Engineer: The target is an IS110 family transposase from Actinomycetes, possibly a single domain of it.

Target sequence: MGQVIIGMDPHKRSATIEIINDREKIFAQGRFDTDHAGYQTMLKLGRQHKDRIWAVEGCIGIGKHIAQRLVADGEIVVDVPAKLSARARVFDTGQGRKTDPVDAHHVAVAALCSKGCGRLPSTM

Starting nanobody sequence: EVQLVESGGGLVQAGGSLRLSCVASGITIGDHPLAWYRQPPGNERDWVATIVDDHTGYADSVKGRFTVSRDNAKNTLYLQMNSLEPEDTATYYCWDMTSDIWGQGTLVTVSS

Modelled complex:
Amino acid sequence: MGQVIIGMDPHKRSATIEIINDREKIFAQGRFDTDHAGYQTMLKLGRQHKDRIWAVEGCIGIGKHIAQRLVADGEIVVDVPAKLSARARVFDTGQGRKTDPVDAHHVAVAALCSKGCGRLPSTM
Amino acid sequence: EVQLVESGGGLVQAGGSLRLSCVASGITIGDHPLAWYRQPPGNERDWVATIVDDHTGYADSVKGRFTVSRDNAKNTLYLQMNSLEPEDTATYYCWDMTSDIWGQGTLVTVSS
């Protein structure tokens, strides 16, 4: 099984992920609470892919805590700045609505296509 | 010998329901992350649903119509498919993600 990118859109008490390969084929997606049990379940799912990279939106902001947890658990994490993923988004004419596409998908795609995403150092 | 065997496929009219089963032998699927995929004729295999512990996830195209579940006592993964549409026509495969073993597939044909 080839390399996957696990795109993550973190929220206050949850994170949404999508797992894709370099051809954007989806292997899984889901929303997980970020309590201990939810984090462990999400990690278990991601770890089924031997060659994996976690692409977390906003590692300096809302994604900081979960990115630090992943790095501490030995995972490879890259930061996807929110503005990098935002331009790929297509907004519906239903303005003011969160008719959002899967933001985790756009995070994963941004990481897949970008050389500018930085790997988080172990000494953050 | 370790294998996964899907069953429950067949021909069904649009709007109908089917329940697919995936029985594991030679391994205990217990707490393994498990998934259903489908391959429409002439197309690539697409993700349908995943079950990890109590968490389930679904592709947008099947959300609200399909339900994945498992019965560990029977070493079996299930996919309940309701409100079937012709575009659900595919060979359905189960995947034990931990052992990296796929079933042989079961064909579902949804007629209009």
């Amino acid at each position: 099984m080839g390399q996957v990118i696990i795109g993550m859109d973190p929220h206050k008490r949850s994170a949404t992920i999508e797992i894709i390969n370099d051809r954007e084929k989806i292997f899984a997606q889901g929303r997980f609470d970020t309590d201990h049990a939810g984090y462990q379940t999400m990690l278990k799912l991601g770890r089924q892919h031997k060659d994996r990279i976690w692409a977390v939106e906003g590692c300096i902001g809302i994604g900081k805590h979960i990115a630090q947890r992943l790095v501490a658990d030995g995972e490879i994490v890259v930061d996807v700045p929110a503005k990098l993923s935002a331009r790929a988004r297509v907004f519906d004419t239903g303005q003011g609505r969160k008719t959002d596409p899967v933001d985790a998908h756009h995070v994963a795609v941004a990481a897949l296509c970008s050389k500018g995403c930085g790997r988080l150092p172990s000494t953050m | 010998e370790v294998q996964l065997v899907e069953s429950g496929g067949g021909l069904v009219q649009a709007g109908g329901s089917l329940r697919l089963s995936c029985v594991a032998s030679g391994i205990t699927i217990g707490d393994h992350p498990l998934a259903w995929y489908r391959q429409p004729p002439g197309n690539e295999r697409d993700w349908v649903a995943t079950i990890v512990d109590d968490h389930t996830g679904y592709a947008d195209s099947v959300k609200g119509r399909f339900t994945v579940s498992r019965d560990n006592a029977k070493n079996t993964l299930y996919l309940q498919m309701n409100s079937l549409e012709p575009e659900d026509t595919a060979t359905y495969y189960c995947w034990d993600m931990t052992s990296d073993i796929w079933g042989q597939g079961t064909l579902v044909t949804v007629s209009s």

Analyst: Every binding outcome here is judged from a predicted structure, so both structures and outcomes are computed rather than measured.

Engineer: The first step changes the binder with Pro33Arg and Met97Phe. Is predicted binding preserved, improved or reduced?

Analyst: Greatly reduced. In the starting design, Pro33 in CDR1 rests against the target's Lys44 and Gln48, and Met97 in CDR3 against Leu45 and Gln48. The variant has no reliable docking position. Larger side chains may crowd this target helix, and arginine may repel Lys44, but the effects can't be separated. The starting design remains the current lead.

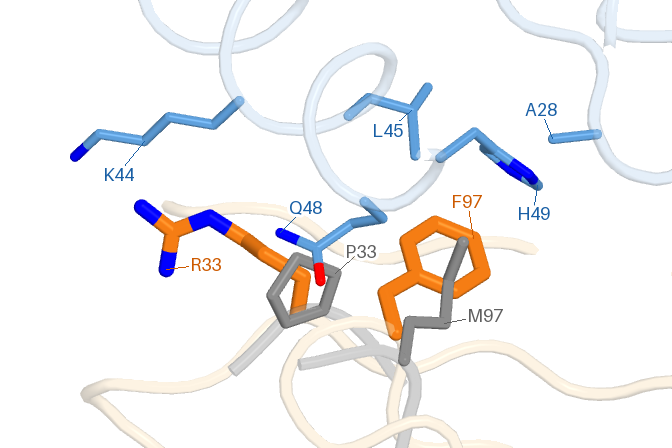
Pro33Arg and Met97Phe near the target's Lys44, Leu45 and Gln48, with old side chains gray, new ones orange and target residues blue. These views use one predicted model apiece and draw its polar contacts as dashes; a bond that most other predictions lack is treated as absent in the text.

Engineer: True or false: with His32Asp and Ser99Asn, the binder is predicted to hold the target less tightly than the current lead does.

Analyst: False; it is predicted to bind more tightly. Neither position, in CDR1 and CDR3 respectively, touches the target consistently before or after. The binder's Asp53 gains packing against the target's Thr41, so the effect may be indirect, but the contacts don't show which change matters. Both are carried forward.

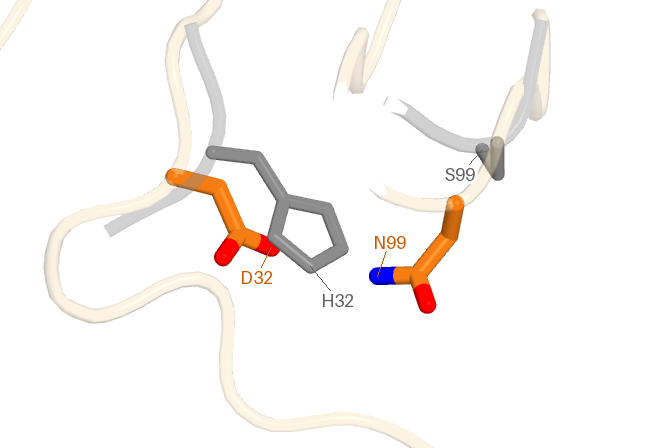
His32Asp and Ser99Asn, with no target residue near enough to draw.

Engineer: What verdict would you give Asp54Ser?

Analyst: Neutral; predicted binding is flat. This CDR2 position has no lasting target contact as either aspartate or serine, so its charge seems dispensable. The binder's Trp95 picks up contact with the target's Met1, to no evident benefit. The current lead keeps Asp54.

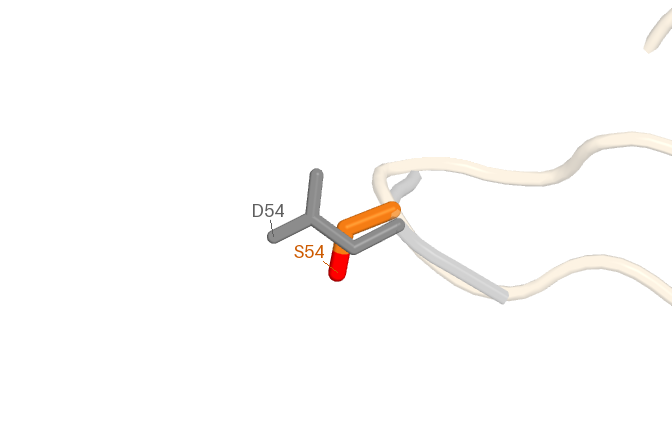
Asp54Ser, with no target residue within drawing range.

Engineer: Does Pro33Val make the binder stickier?

Analyst: Yes, stickier in the prediction. Valine lies against the same target residues as proline, Lys44 and Gln48, so the contacts alone don't explain the gain. Its compact, branched side chain may fit their hydrocarbon portions better, or removing the proline ring may let CDR1 relax. Val33 joins the current lead.

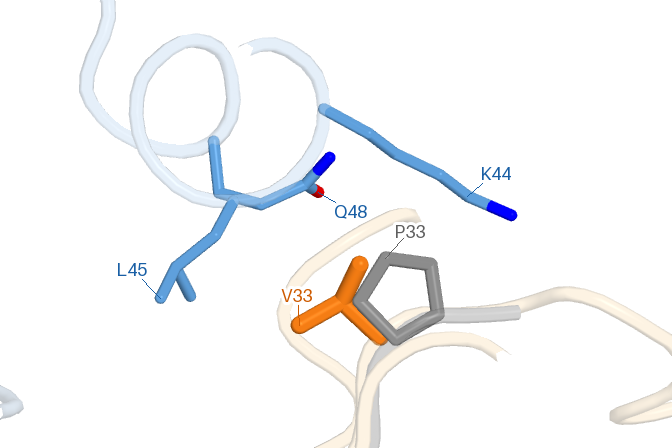
Pro33Val beside the target's Lys44, Leu45 and Gln48.

Engineer: Determine whether binding rises after Thr98Ser.

Analyst: No, predicted binding stays about level. Thr98 in CDR3 hydrogen-bonds to the target's Gln48 through its backbone and side chain, and serine does the same. Serine retains the hydroxyl, which suggests that threonine's methyl group adds little. Thr98 stays.

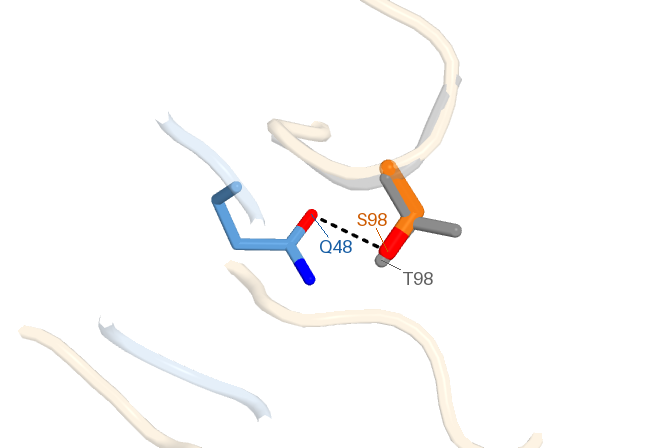
Thr98Ser next to the target's Gln48.

Engineer: Do Val33Ala and Val52Leu together improve binding?

Analyst: No, they make predicted binding much worse. Ala33 still reaches the target's Gln48 but loses Lys44. In CDR2, Leu52 keeps valine's contacts with Thr41 and Lys44 and adds Leu45. Nearby, however, the binder's Asp53 loses its hydrogen bond and packing with Thr41, and its His55 loses a hydrogen bond to the backbone of the target's Arg31. Alanine may leave a gap, or leucine may displace the loop. Neither is kept.

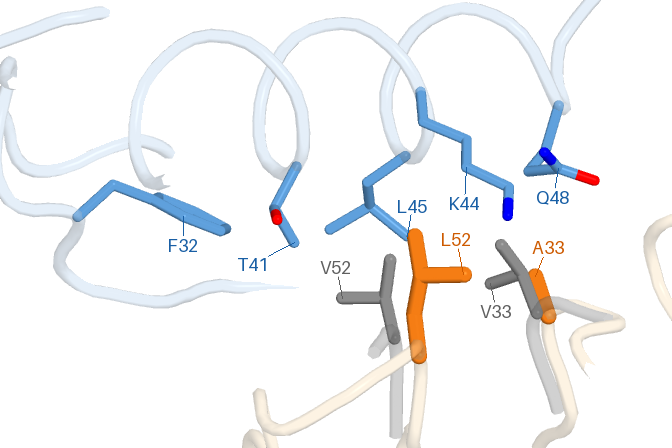
Val33Ala and Val52Leu among the target's Thr41, Lys44, Leu45 and Gln48.

Engineer: Is binding preserved, improved or reduced following Thr50Ile and Tyr58Arg?

Analyst: Reduced, according to the prediction. Thr50 in CDR2 only grazes the target's Phe27, Ala28 and Leu45, while isoleucine settles against Ala28 and Leu45. But the backbone hydrogen bond from the binder's position 58 to the target's Gln29 disappears, as does the bond from framework Trp47 to the backbone of the target's Phe27. Those losses along the target strand may outweigh the added hydrophobic contact. The pair is dropped, with neither change singled out.

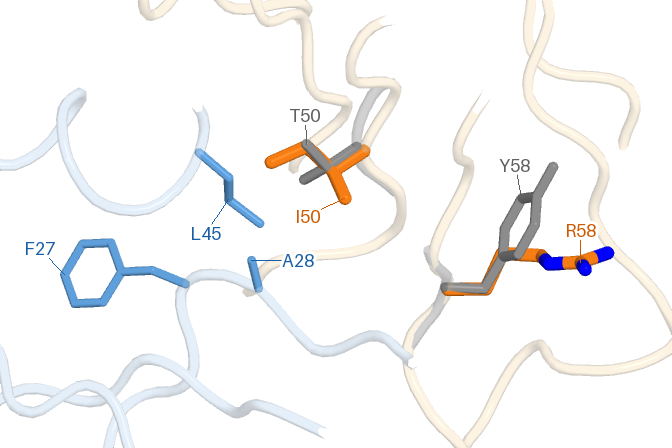
Thr50Ile and Tyr58Arg, with the target's Phe27, Ala28 and Leu45.

Engineer: True or false: the Val52Gln variant is expected to bind less tightly than the current lead.

Analyst: True, far less tightly in the prediction. Val52 nestles against Thr41 and Lys44 on the target helix, whereas the glutamine variant finds no dependable binding mode. A longer, polar side chain probably fits poorly here, and burying an amide without hydrogen-bond partners is costly. Val52 stays.

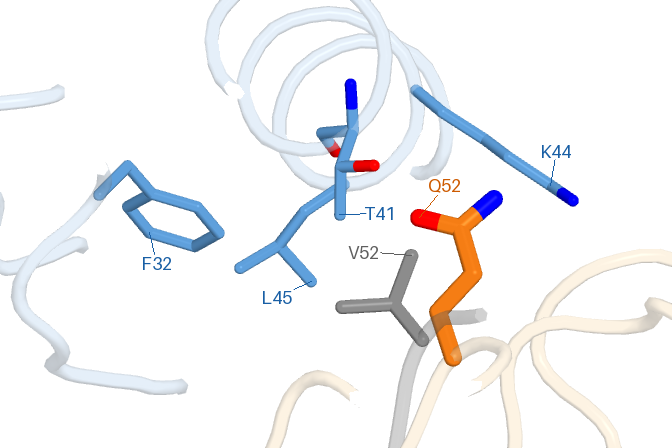
Val52Gln laid onto the earlier design's pose, near the target's Phe32, Thr41, Lys44 and Leu45.

Engineer: What is your verdict on Asp31Asn?

Analyst: Neutral; computed binding hardly moves. In the current lead, this CDR1 residue hydrogen-bonds to the target's Lys44 through its backbone, and asparagine preserves that bond. The starting design also shows a salt bridge here, but the charge appears to be optional. Asp31 is retained.

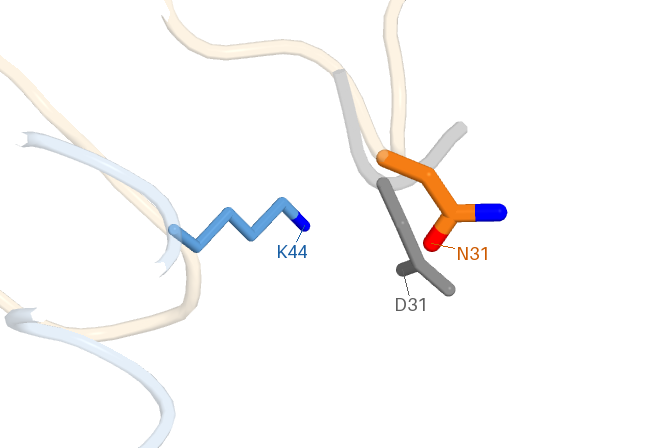
Asp31Asn beside the target's Lys44.

Engineer: Does Thr98Asp make the binder stickier?

Analyst: No, it is predicted to be much less sticky. The backbone bond to the target's Gln48 survives, but the side-chain bond goes. The binder's His55 also loses its bond to the target's Arg31, while Trp95 gains contact with the target's Met1. Since serine is tolerated, the site seems to suit a small neutral hydroxyl, which can donate a hydrogen bond as a carboxylate cannot. Thr98 stays.

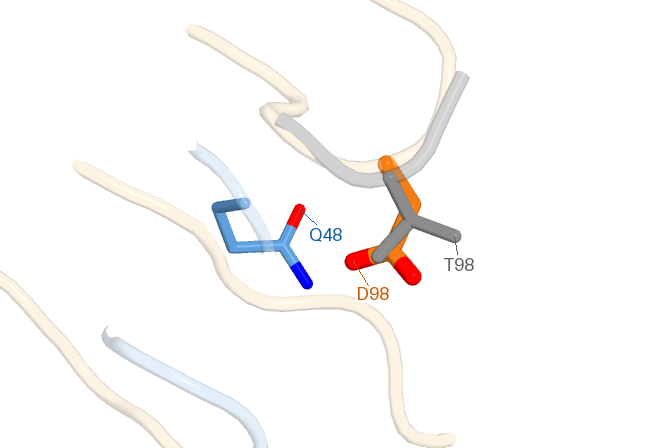
Thr98Asp next to the target's Gln48.

Engineer: Determine whether binding rises after Val33Tyr and Asp53Asn.

Analyst: No, predicted binding falls sharply. In the current lead, Val33 sits against the target's Lys44 and Gln48, while Asp53 in CDR2 hydrogen-bonds to Thr41 and forms a salt bridge with Lys44. The variant can't be placed with confidence. Tyrosine may be too bulky, and asparagine lacks the charge for that bridge, so either could be responsible. Both are discarded.

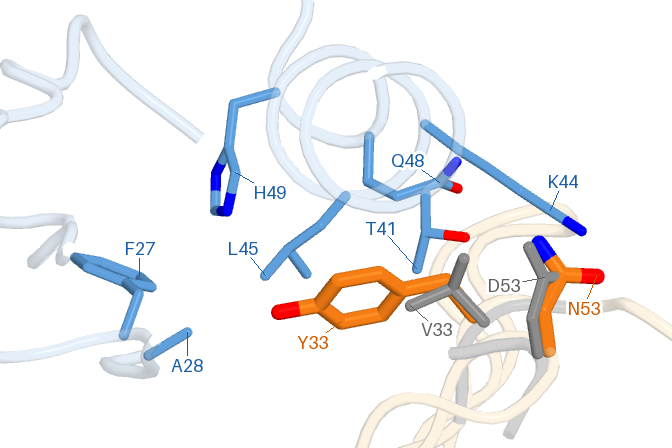
Val33Tyr and Asp53Asn laid onto the earlier design's pose, near the target's Thr41, Lys44, Leu45 and Gln48.

Engineer: Does combining Asp31Thr with Asp53His improve binding?

Analyst: No, the predicted binding is far worse, and no trustworthy complex emerges. The pair removes the binder's acidic groups near the target's Lys44. The earlier tolerance of asparagine at binder position 31 makes Asp53 the likelier cause, although threonine could have its own cost. The current lead is unchanged.

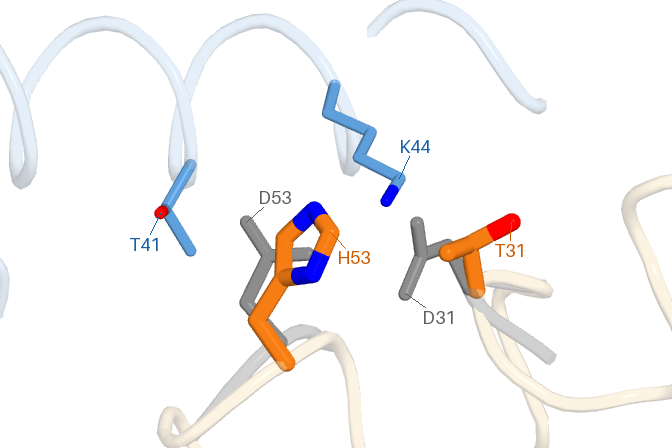
Asp31Thr and Asp53His laid onto the earlier design's pose, beside the target's Thr41 and Lys44.

Engineer: Is binding preserved, improved or reduced following Gly57Leu?

Analyst: Improved, in the prediction. Gly57 in CDR2 has no side chain and merely brushes the target's Gln29. Leucine reaches across Gln29, Gly30 and Phe32. The target's glycine leaves room on the face of that strand, and leucine plausibly fills it while giving the phenylalanine a nonpolar partner. Leu57 enters the current lead.

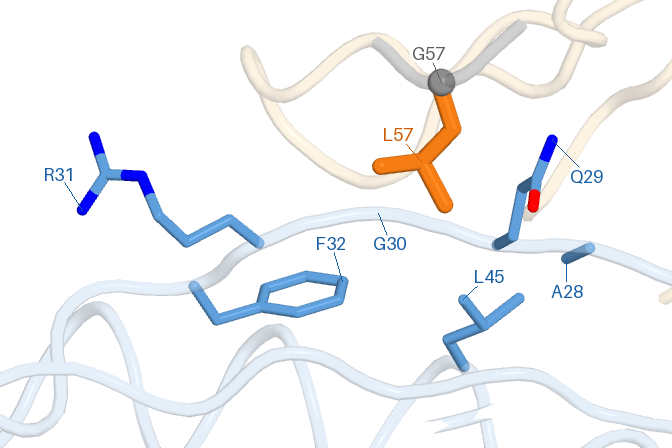
Gly57Leu against the target's Gln29, Gly30 and Phe32.

Engineer: True or false: Leu57Trp gives weaker predicted binding than the current lead.

Analyst: True, it is predicted to bind less tightly. Tryptophan keeps the target's Gln29 and Gly30, trades Phe32 for Thr41 and Leu45, and hydrogen-bonds to the backbone of Arg31. Meanwhile, the binder's His55 loses its own bond to Arg31 and contacts Thr41, from which Asp53 comes away. The large ring seems to gain contacts at its neighbors' expense. Leu57 stays.

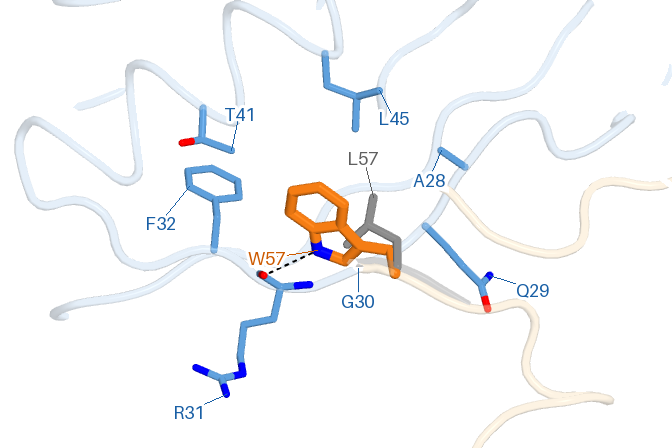
Leu57Trp among the target's Gln29, Gly30, Arg31, Phe32, Thr41 and Leu45.

Engineer: What verdict would you give Asp53His with His55Arg?

Analyst: Strongly unfavorable; predicted binding drops a long way. The current lead uses Asp53 to engage the target's Thr41 and Lys44, and His55 to engage the Arg31 backbone and Phe32. The variant has no convincing bound arrangement. Removing an acid and adding a base probably suits this lysine- and arginine-bearing patch poorly, though neither change is tested alone. Neither is adopted.

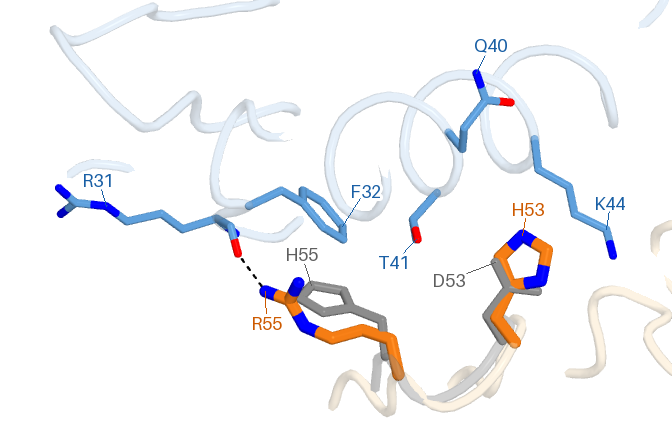
Asp53His and His55Arg near the target's Arg31, Phe32, Thr41 and Lys44.

Engineer: Do Leu57Phe and Tyr58Ser make the binder stickier?

Analyst: No, less sticky by prediction. Phe57 keeps the target's Gly30 and Phe32 but loses Gln29, which binder position 58 only skims as either tyrosine or serine. As with tryptophan, the binder's His55 gains contact with the target's Thr41 while Asp53 loses it. Framework Glu44 also loses its salt bridge to the target's Arg23. An aromatic ring at 57 may unsettle CDR2, but serine could contribute too. The pair is left behind.

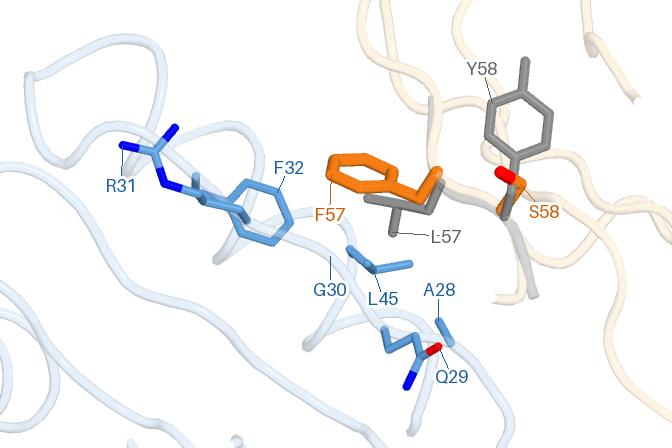
Leu57Phe and Tyr58Ser by the target's Gln29, Gly30 and Phe32.

Engineer: Determine whether binding rises after Leu57Gln.

Analyst: No, it is predicted to fall. Glutamine keeps only the target's Gln29, giving up Gly30 and Phe32. Elsewhere, the binder's Val52 loses the target's Leu45, its Glu44 loses a salt bridge to Lys25, and its His55 gains contact with Thr41. Glutamine is close to leucine in size, so nonpolar character and shape appear to matter as well. Leu57 stays.

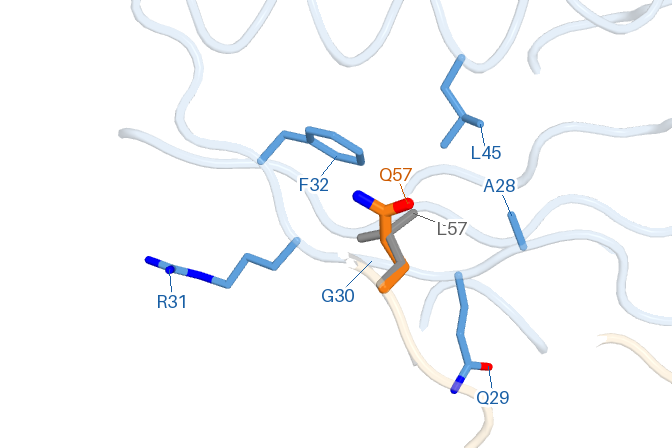
Leu57Gln near the target's Gln29, Gly30 and Phe32.

Engineer: Does His55Tyr improve binding?

Analyst: No, the prediction is roughly neutral. Tyrosine keeps histidine's contact with the target's Phe32, adds Gly38 and Thr41, and hydrogen-bonds to the backbone of the target's Asp33 instead of Arg31. The binder's Tyr58 also regains its backbone bond to the target's Gln29. One polar ring seems able to stand in for another here. His55 is retained.

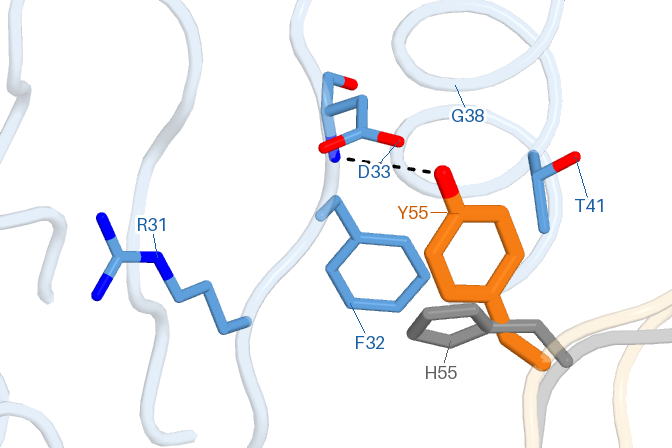
His55Tyr among the target's Arg31, Phe32, Asp33, Gly38 and Thr41.

Engineer: Which design comes out best overall?

Analyst: The one carrying His32Asp, Pro33Val, Gly57Leu and Ser99Asn. It has a confidently modelled interface and is predicted to bind far better than the starting design.

Final sequence: EVQLVESGGGLVQAGGSLRLSCVASGITIGDDVLAWYRQPPGNERDWVATIVDDHTLYADSVKGRFTVSRDNAKNTLYLQMNSLEPEDTATYYCWDMTNDIWGQGTLVTVSS

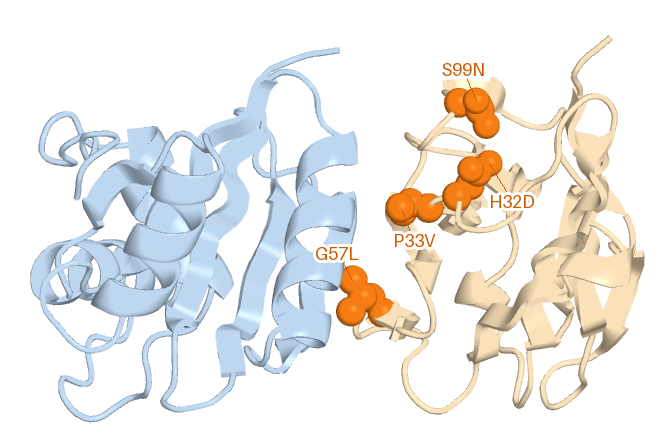
The whole final complex, with the target pale blue, the binder pale orange and the side chains that differ from the start as orange spheres.

Engineer: What does this target want from a binder?

Analyst: Along the target helix from Thr41 to Gln48, the predictions favor compact nonpolar side chains, with valine at binder positions 33 and 52, and a small hydroxyl at 98 for Gln48. They also appear to favor Asp53 against Thr41 and Lys44, although it is only ever replaced alongside another change. On the target strand, they favor leucine at binder position 57 over Gly30 and Phe32, with histidine or tyrosine at 55.

The framework supplies the rest of the modelled grip, untested by any change. The binder's Tyr37 and Trp47 bond to the target's Phe27 backbone, with Trp47 covering Ile26 through Gln29. Its Glu44 and Asp46 provide negative charge for the target's Arg23 and Lys25.

The predictions argue against glutamine at binder positions 52 or 57, tryptophan at 57 and aspartate at 98, and less directly against bulky residues at 33 or losing the acid at 53. They favor added contact where it fills open space and leaves the neighboring hydrogen bonds in place.